Designing a minibinder against an F5/8 type C domain-containing protein

Target, from Comamonadaceae: MATTTKASLVNVALNKPATQSSVSRWSKPDEAGMAVNGIKSGEYSFHTDLEANPWWQVDLQEIFPITSLRIFNRGAKGSTTADRAKSLTVLISNDQARWEKIYSGGLSFGGELDGAPLILNTRGSKARYVRLQLEEKNYLHIDEVEIYTEVAKKGTAGKKKPAAKK

Starting minibinder, 72 residues: QTREEKVKDILLKAETALDFFAHGRDPKILKEARQIHKDAKKEIRENYPELAEKPLEIVDSYSRQLEEEAAK

Folding the sequences together gives this model.
Amino acid sequence: MATTTKASLVNVALNKPATQSSVSRWSKPDEAGMAVNGIKSGEYSFHTDLEANPWWQVDLQEIFPITSLRIFNRGAKGSTTADRAKSLTVLISNDQARWEKIYSGGLSFGGELDGAPLILNTRGSKARYVRLQLEEKNYLHIDEVEIYTEVAKKGTAGKKKPAAKK
Amino acid sequence: QTREEKVKDILLKAETALDFFAHGRDPKILKEARQIHKDAKKEIRENYPELAEKPLEIVDSYSRQLEEEAAK
């Protein structure tokens, strides 16, 4: 019989180091981390230059079993600049040598402004590195990336129901 | 890279210059965006005349939007 444990979802991407493949001439190189700073403005946080297969990547700094990801675009689903991300792929890795593609694009998505971020259920797939990449020549720009793992609450995980008196 | 794809790149750069000005509203970006639009129209006319009619209209539309943003 399974023990019912209240689990918390924790955003393990929050404030983790991030990098990007290029920086547009009107952006700053350290803005990749703003996509994991917990602030969803509805605009982009980082912006690559125009290049083939632009990417953004976060290092979670350890391997987590990932239950879900939420990717918040700039603007609203179907807008011209938001749809630049329609070819988005999402890749995960433990070592940056072997990559697994967990999403292969084709969907319009929005973000904070329309409540329609891209949501991926990943069923505990293990990842340290998560990469967003377009499969075309374009600009990549994203507002926020949230990456969730499930953790047992310490008080709940550490104690049985006290049906028996001590 | 096809000639159509090269024109698409020119249009993406022109749109993005407008977008950066609208986002940040920096006067330096405004000056650069005007130059990018001028250069885009010149390149389309001179190097891609067989494709030029619609792309020139599109860049002109971006330029009108740029000036509307600048007037705010």

The target site consists mostly of loops. It offers aromatic side chains (Trp26, Tyr44, His47, Tyr139), positive charges (Arg25, Arg74, Arg84, Lys137) and the acidic Glu43 and Glu136. The binder meets it with its first helix and part of its second. All structures and binding effects here are computed, not measured in a laboratory.

Each mutant is made from, and compared with, the best design so far, called the parent. Replacements are always in the binder, and in its first helix unless stated otherwise.

What does Glu15Asp do, given that Glu15 forms a salt bridge with target Arg84? Predicted affinity increases, and this mutant becomes the parent. Aspartate keeps the bridge, so the contacts alone do not explain the gain; a shorter side chain may lose less freedom on pairing.

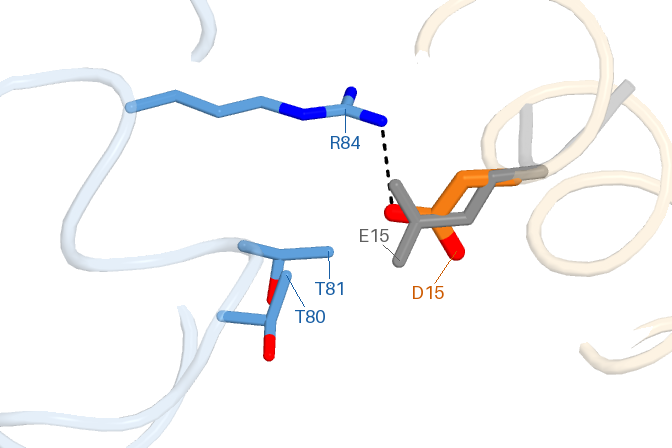
Glu15Asp is shown with the old side chain gray, the new one orange, and target Thr80, Thr81 and Arg84 blue. Dashes in these pictures mark polar contacts in a single prediction; the description keeps to bonds found in a majority of the models.

Binder Lys13 rests against target Leu50, and binder His23 against target Glu43. What follows from Lys13Glu/His23Arg? Computed binding goes up sharply, and both replacements are carried forward. Glu13 forms a salt bridge with target Arg25, Arg23 lies against target Tyr44 and hydrogen-bonds to it, and binder Thr16 gains contact with target Trp26. Either new polar interaction could contribute, but their effects cannot be separated.

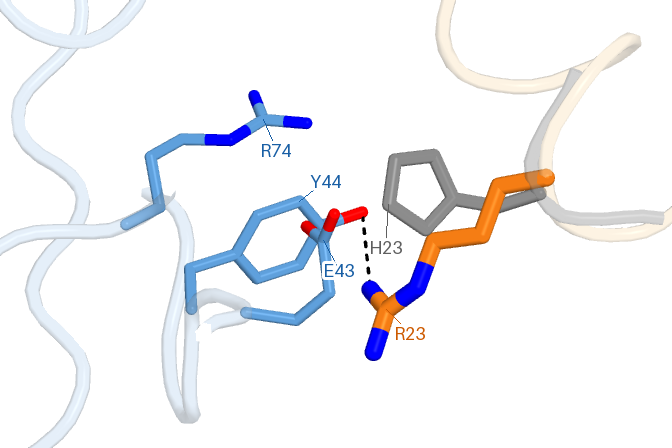
His23Arg appears beside target Glu43, Tyr44 and Arg74.

Binder Phe20 touches target Ser24, Trp26, Tyr44 and His47, while third-helix Glu53 has no steady partner on the target. How does Phe20Gln/Glu53Gly fare? The modelled interaction gets weaker. Gln20 still touches Trp26 and hydrogen-bonds to Tyr44, but loses Ser24 and His47. Reduced packing may be responsible, or glycine may loosen its helix.

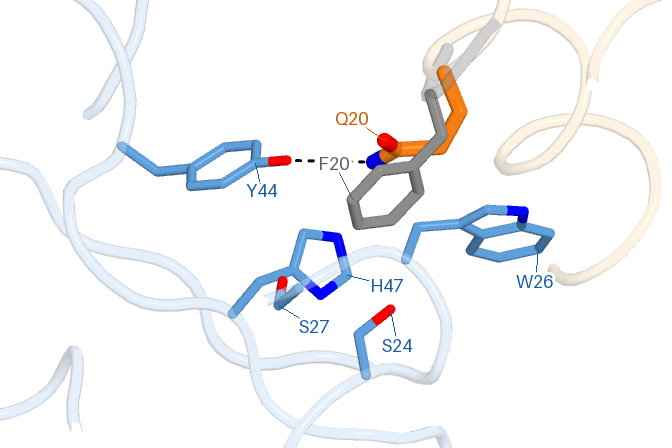
Phe20Gln sits among target Ser24, Trp26, Tyr44 and His47.

What about Thr16Glu, where the threonine touches target Trp26 and Tyr139 and hydrogen-bonds to Arg84? Predicted affinity decreases. Glu16 forms salt bridges with target Arg74 and Arg84 and a hydrogen bond to His47. However, binder Phe20 loses His47, while binder Ile29 loses its contact with Trp26 and binder Glu32 its hydrogen bond there. In this parent, the disturbance may outweigh the charge pairing.

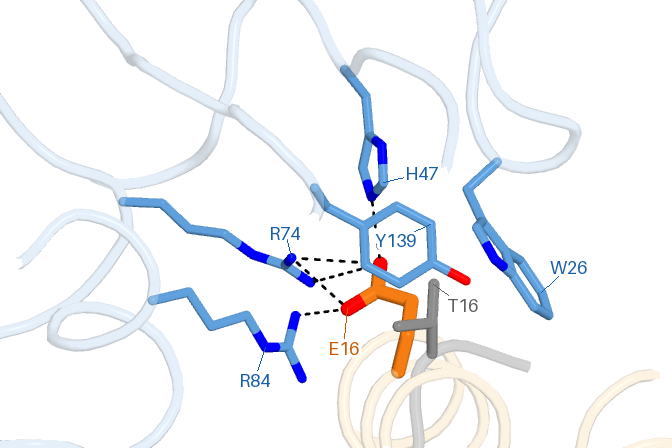
Thr16Glu is drawn with target His47, Arg74 and Arg84.

Binder Glu13 pairs with target Arg25, and binder Arg23 hydrogen-bonds to target Tyr44. What happens with Glu13Ile/Arg23Ser? The mutant is far less likely to bind, by the model, and cannot be placed reliably on the target. Isoleucine cannot form a salt bridge and serine lacks arginine's reach; either could matter.

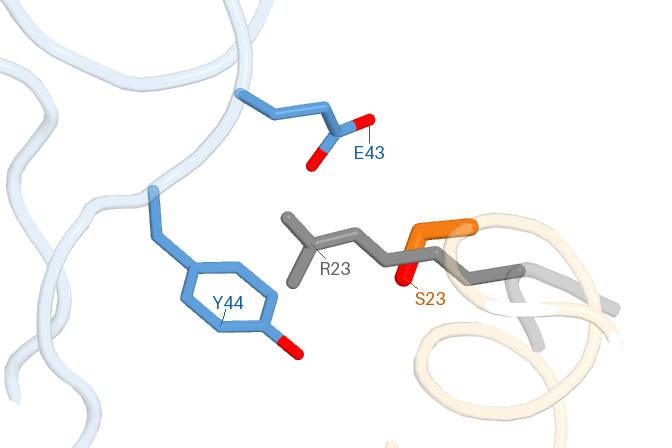
Arg23Ser appears beside target Glu43 and Tyr44.

Binder Asp9 touches target Leu50 and pairs with Lys137; binder Leu12 grazes target Leu50, Arg84, Lys137, Asn138 and Tyr139; second-helix Glu32 hydrogen-bonds to target Trp26. What does Asp9Tyr/Leu12Val/Glu32Leu do? Computed binding goes down steeply, leaving no dependable structure of the complex. Losing acidic groups at a largely basic site is a plausible cause, as is reshaping position 12.

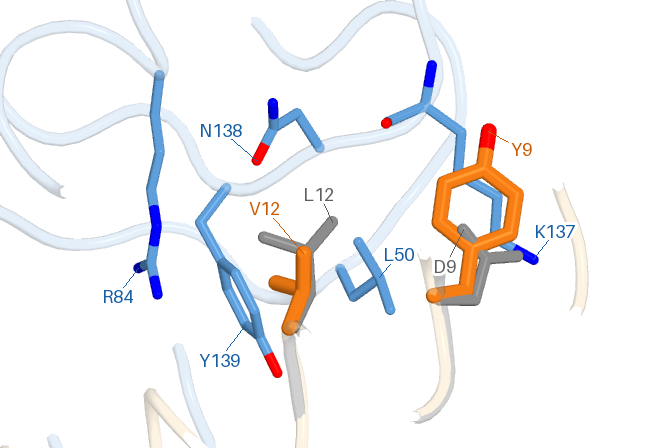
Leu12Val and Asp9Tyr are overlaid on the parent's pose near target Leu50, Lys137 and Asn138.

How does Thr16Leu/Ile36Gln compare, when Thr16 hydrogen-bonds to target Arg84, and both it and second-helix Ile36 touch target Trp26? The modelled interaction gets much weaker, and the binder's placement is uncertain. Leucine's side chain cannot hydrogen-bond, and glutamine may cover the tryptophan less well, but neither effect is isolated.

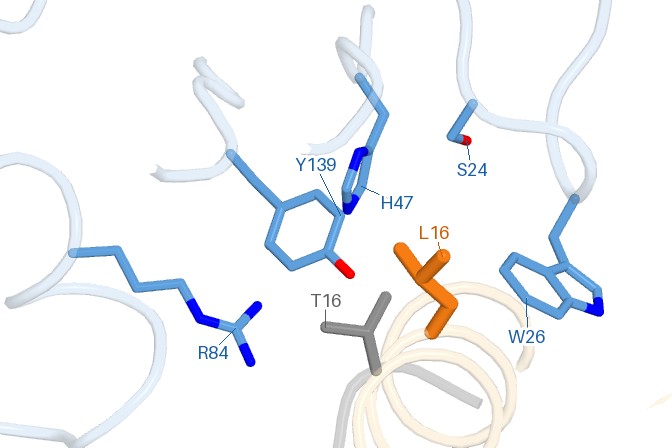
Thr16Leu sits among target Trp26, His47, Arg84 and Tyr139.

Binder Arg23 hydrogen-bonds to target Tyr44, and second-helix Ile29 leans on target Trp26. What comes of Arg23Tyr/Ile29Leu? Predicted affinity decreases greatly. Tyr23 touches target Glu43 and Tyr44 without the hydrogen bond, and Leu29 hardly reaches Trp26. New contacts, from binder Phe20 to target Ser27 and binder Glu32 to Trp26, apparently fail to compensate.

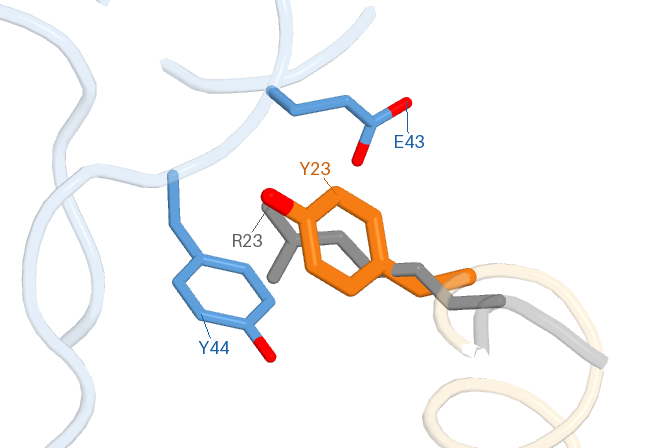
Arg23Tyr is drawn with target Glu43 and Tyr44.

What is the effect of Lys8Arg, where the lysine forms a salt bridge with target Glu136? Computed binding is essentially unchanged, so the parent keeps lysine. Arginine preserves the bridge and adds a hydrogen bond to the backbone of target Lys137, suggesting that either positive side chain serves.

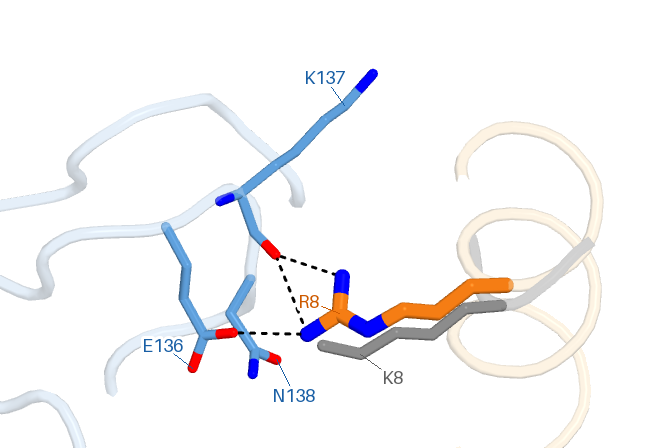
Lys8Arg appears beside target Glu136, Lys137 and Asn138.

Binder Ala17, Asp19 and Arg23 respectively touch target Trp26, pair with Arg74 and hydrogen-bond to Tyr44. How does Ala17Leu/Asp19Glu/Arg23Ile fare? By the model, it is much less likely to bind, and no reliable arrangement emerges. Crowding at Trp26, a displaced carboxylate and the missing arginine are all possible causes.

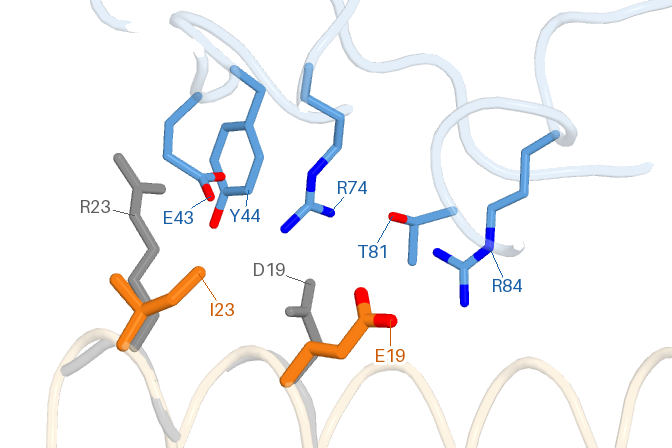
Arg23Ile and Asp19Glu are overlaid on the parent's pose near target Tyr44, Arg74 and Arg84.

What does Asp9Trp/Phe20Trp do, with Asp9 bridging to target Lys137 and Phe20 nestled among target Trp26, Tyr44 and His47? There is a large decrease in predicted affinity, and the new contacts cannot be assigned. The bulky rings may not fit, and position 9 loses its charge.

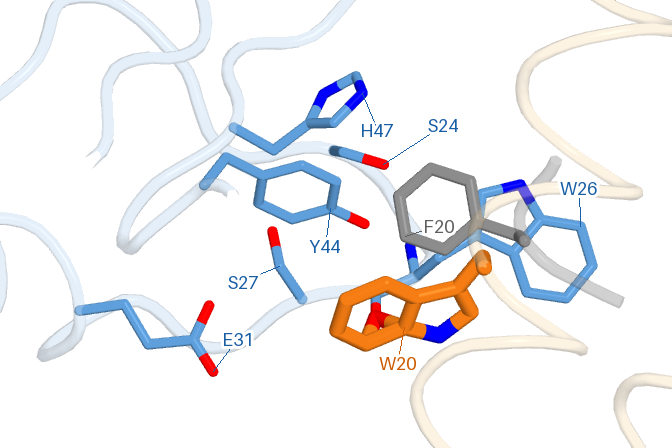
Phe20Trp sits among target Trp26, Tyr44 and His47.

Binder Asp15 pairs with target Arg84, and binder Glu32 hydrogen-bonds to target Trp26. What follows from Asp15Leu/Glu32Lys? Computed binding drops a long way, with no trustworthy bound structure. Leucine cannot pair with arginine, and lysine might be repelled by target Arg25, the starting design's partner for Glu32.

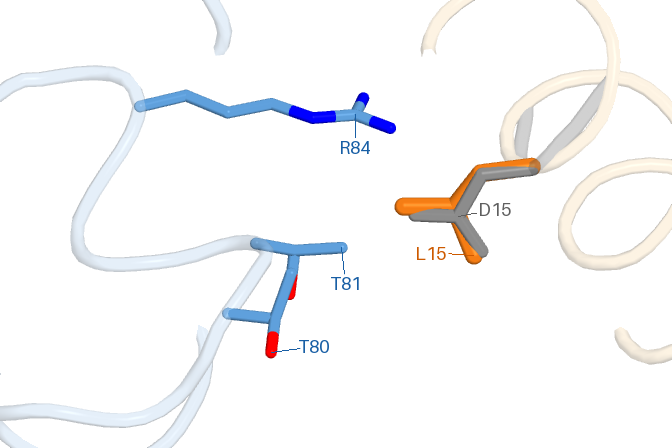
Asp15Leu is overlaid on the parent's pose near target Thr80, Thr81 and Arg84.

Binder Leu12 only brushes the target around Leu50, Asn138 and Tyr139. What happens with Leu12Ile? The modelled interaction gets far weaker, and the binder has no well-defined placement. Such light contacts do not explain this, though branching next to the backbone may suit the helix or its fit poorly.

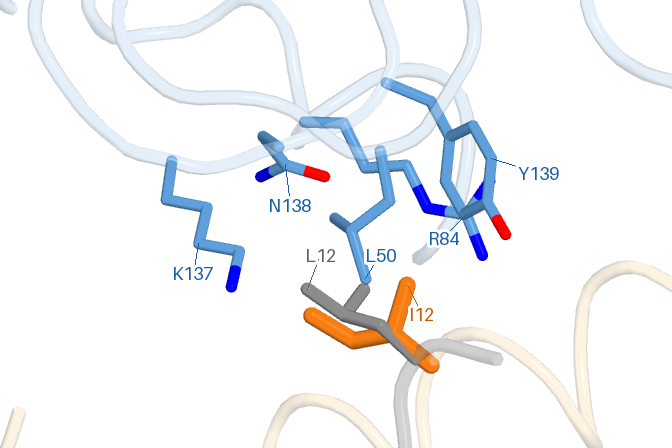
Leu12Ile is drawn with target Leu50, Asn138 and Tyr139.

And what does Leu12Phe do at that same lightly touching position? Predicted affinity decreases sharply, again without a reliable complex. The ring may be too large, and together these single replacements suggest that leucine's particular shape matters.

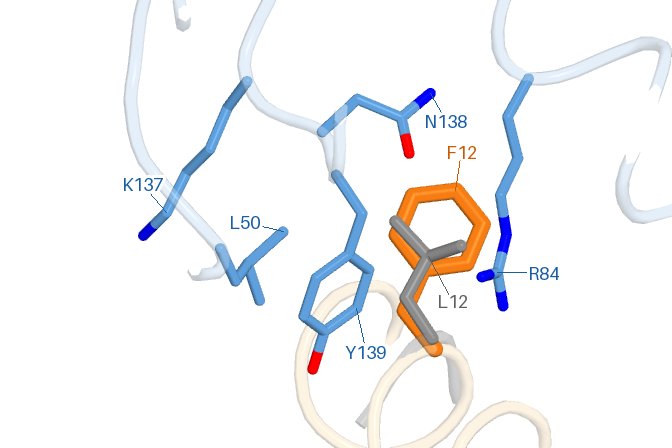
Leu12Phe appears beside target Leu50, Asn138 and Tyr139.

Binder Glu4 makes no lasting target contact, whereas Phe20 lies in the target's aromatic patch. How does Glu4Lys/Phe20Gln compare? Computed binding goes down. Lys4 finds no partner, Gln20 again gives up target Ser24 and His47 while hydrogen-bonding to Tyr44, and binder Lys8 loses its bridge to target Glu136. Either loss could contribute.

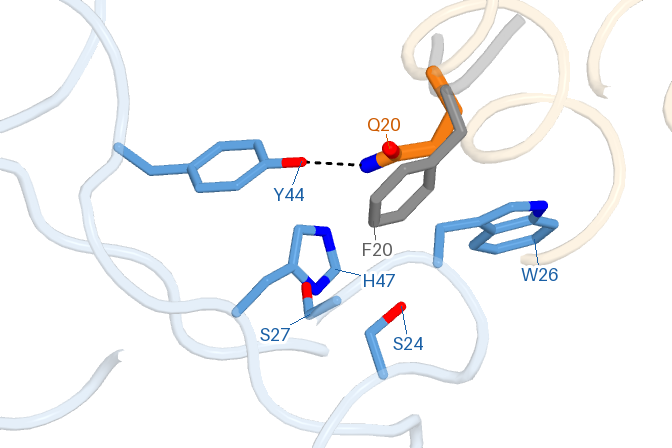
Phe20Gln is drawn with target Ser24, Trp26, Tyr44 and His47.

What about Phe20Tyr, which adds a hydroxyl to the ring touching target Ser24, Trp26, Tyr44 and His47? This mutant is less likely to bind, by the model. Tyr20 touches Trp26 and hydrogen-bonds to its backbone but loses the other partners, and binder Ile29 parts from Trp26. Accommodating the hydroxyl probably shifts the ring.

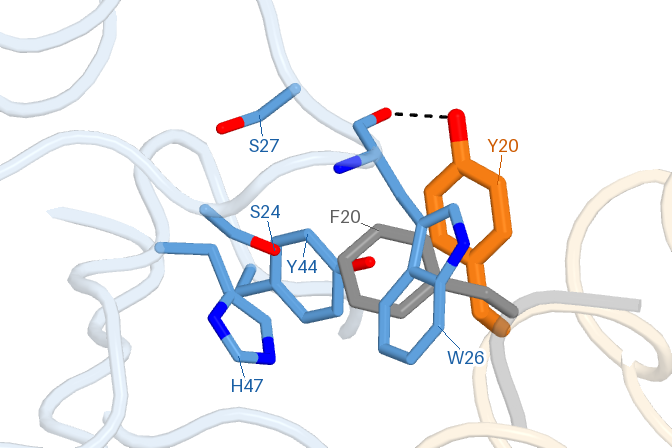
Phe20Tyr sits among target Ser24, Trp26, Tyr44 and His47.

Binder Thr16 contacts target Trp26, Arg84 and Tyr139, binder Phe20 occupies the aromatic patch, and third-helix Val59 has no steady target contact. What does Thr16Glu/Phe20Gln/Val59Ile do? The modelled interaction gets stronger, making this the parent. Glu16 bridges to target Arg74 and Arg84 and hydrogen-bonds to His47, while Gln20 touches target Trp26 and hydrogen-bonds to Tyr44. Binder Asp19 switches from Arg74 to target Thr81 and Arg84, and Trp26 loses its contact with binder Ala17 and hydrogen bond with binder Glu32.

Thr16Glu alone lowers predicted affinity, as do both earlier mutants containing Phe20Gln. The positions lie one helical turn apart, so glutamine may leave glutamate room at His47 that phenylalanine does not. A contribution from Ile59, still without a target partner, cannot be excluded.

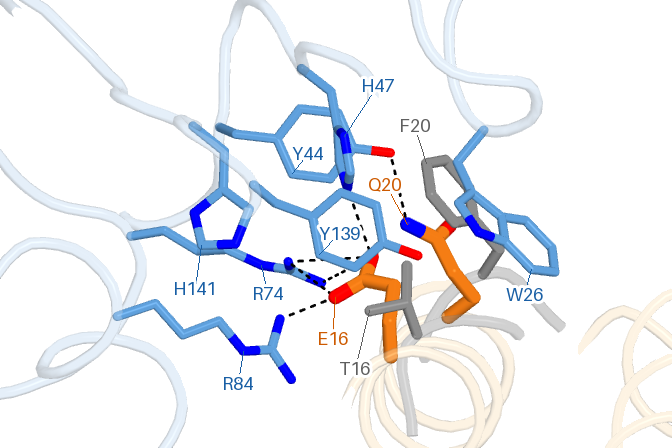
Thr16Glu and Phe20Gln appear with target Trp26, Tyr44, His47, Arg74 and Arg84.

Binder Leu12 now rests on target Asn138, and binder Arg23 pairs with target Glu43 and hydrogen-bonds to Tyr44. What follows from Leu12Gly/Arg23His? Computed binding goes down greatly. Gly12 merely grazes target Tyr139, and His23 only touches Glu43. Binder Lys8 loses target Glu136, although binder Ala17 regains target Trp26. A more flexible helix or the loss of arginine's polar interactions could be responsible.

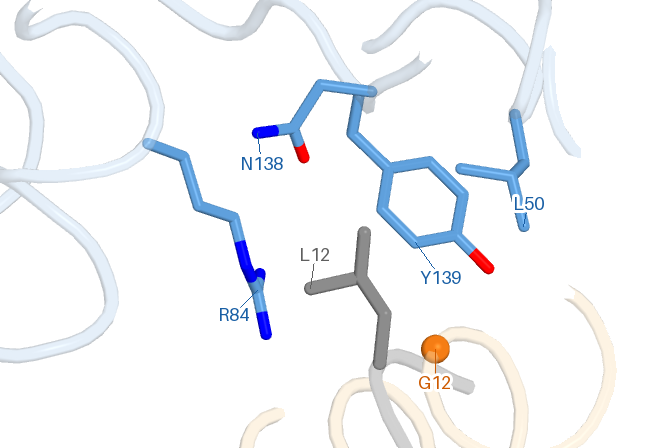
Leu12Gly is drawn with target Leu50, Asn138 and Tyr139.

The best design overall carries Lys13Glu/Glu15Asp/Thr16Glu/Phe20Gln/His23Arg/Val59Ile, and its predicted affinity is far above that of the start. Its sequence is: QTREEKVKDILLEADEALDQFARGRDPKILKEARQIHKDAKKEIRENYPELAEKPLEIIDSYSRQLEEEAAK

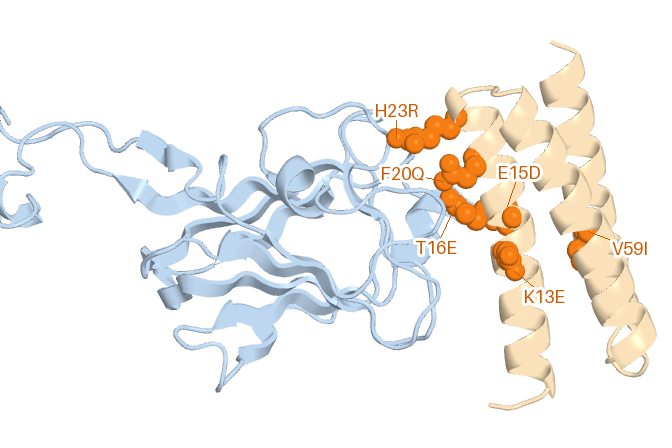
The final complex shows the target in pale blue and the binder in pale orange, with side chains that differ from the start as orange spheres.

The predictions favor a first helix whose charges complement the target's. In the confidently modelled final interface, binder Asp15, Glu16 and Asp19 gather around target Arg84, with Glu16 also reaching target Arg74 and His47, and binder Asp9 pairs with target Lys137. Positive side chains flank these acids: lysine or arginine at position 8 for target Glu136, and arginine at 23 for target Glu43 and Tyr44. On the second helix, Glu32 and Ile36 cover target Trp26, and Glu32, rather than binder Glu13, ends up paired with target Arg25.

The predictions also favor leucine at position 12 and treating positions 16 and 20 together, since glutamate and glutamine improve computed binding only in the mutant that has both, alongside Ile59. They argue against rings larger than phenylalanine at 20 and against isoleucine or phenylalanine at 12. Removing binder Arg23 or the interface acids is likewise disfavored, although that evidence comes from mutants with several replacements.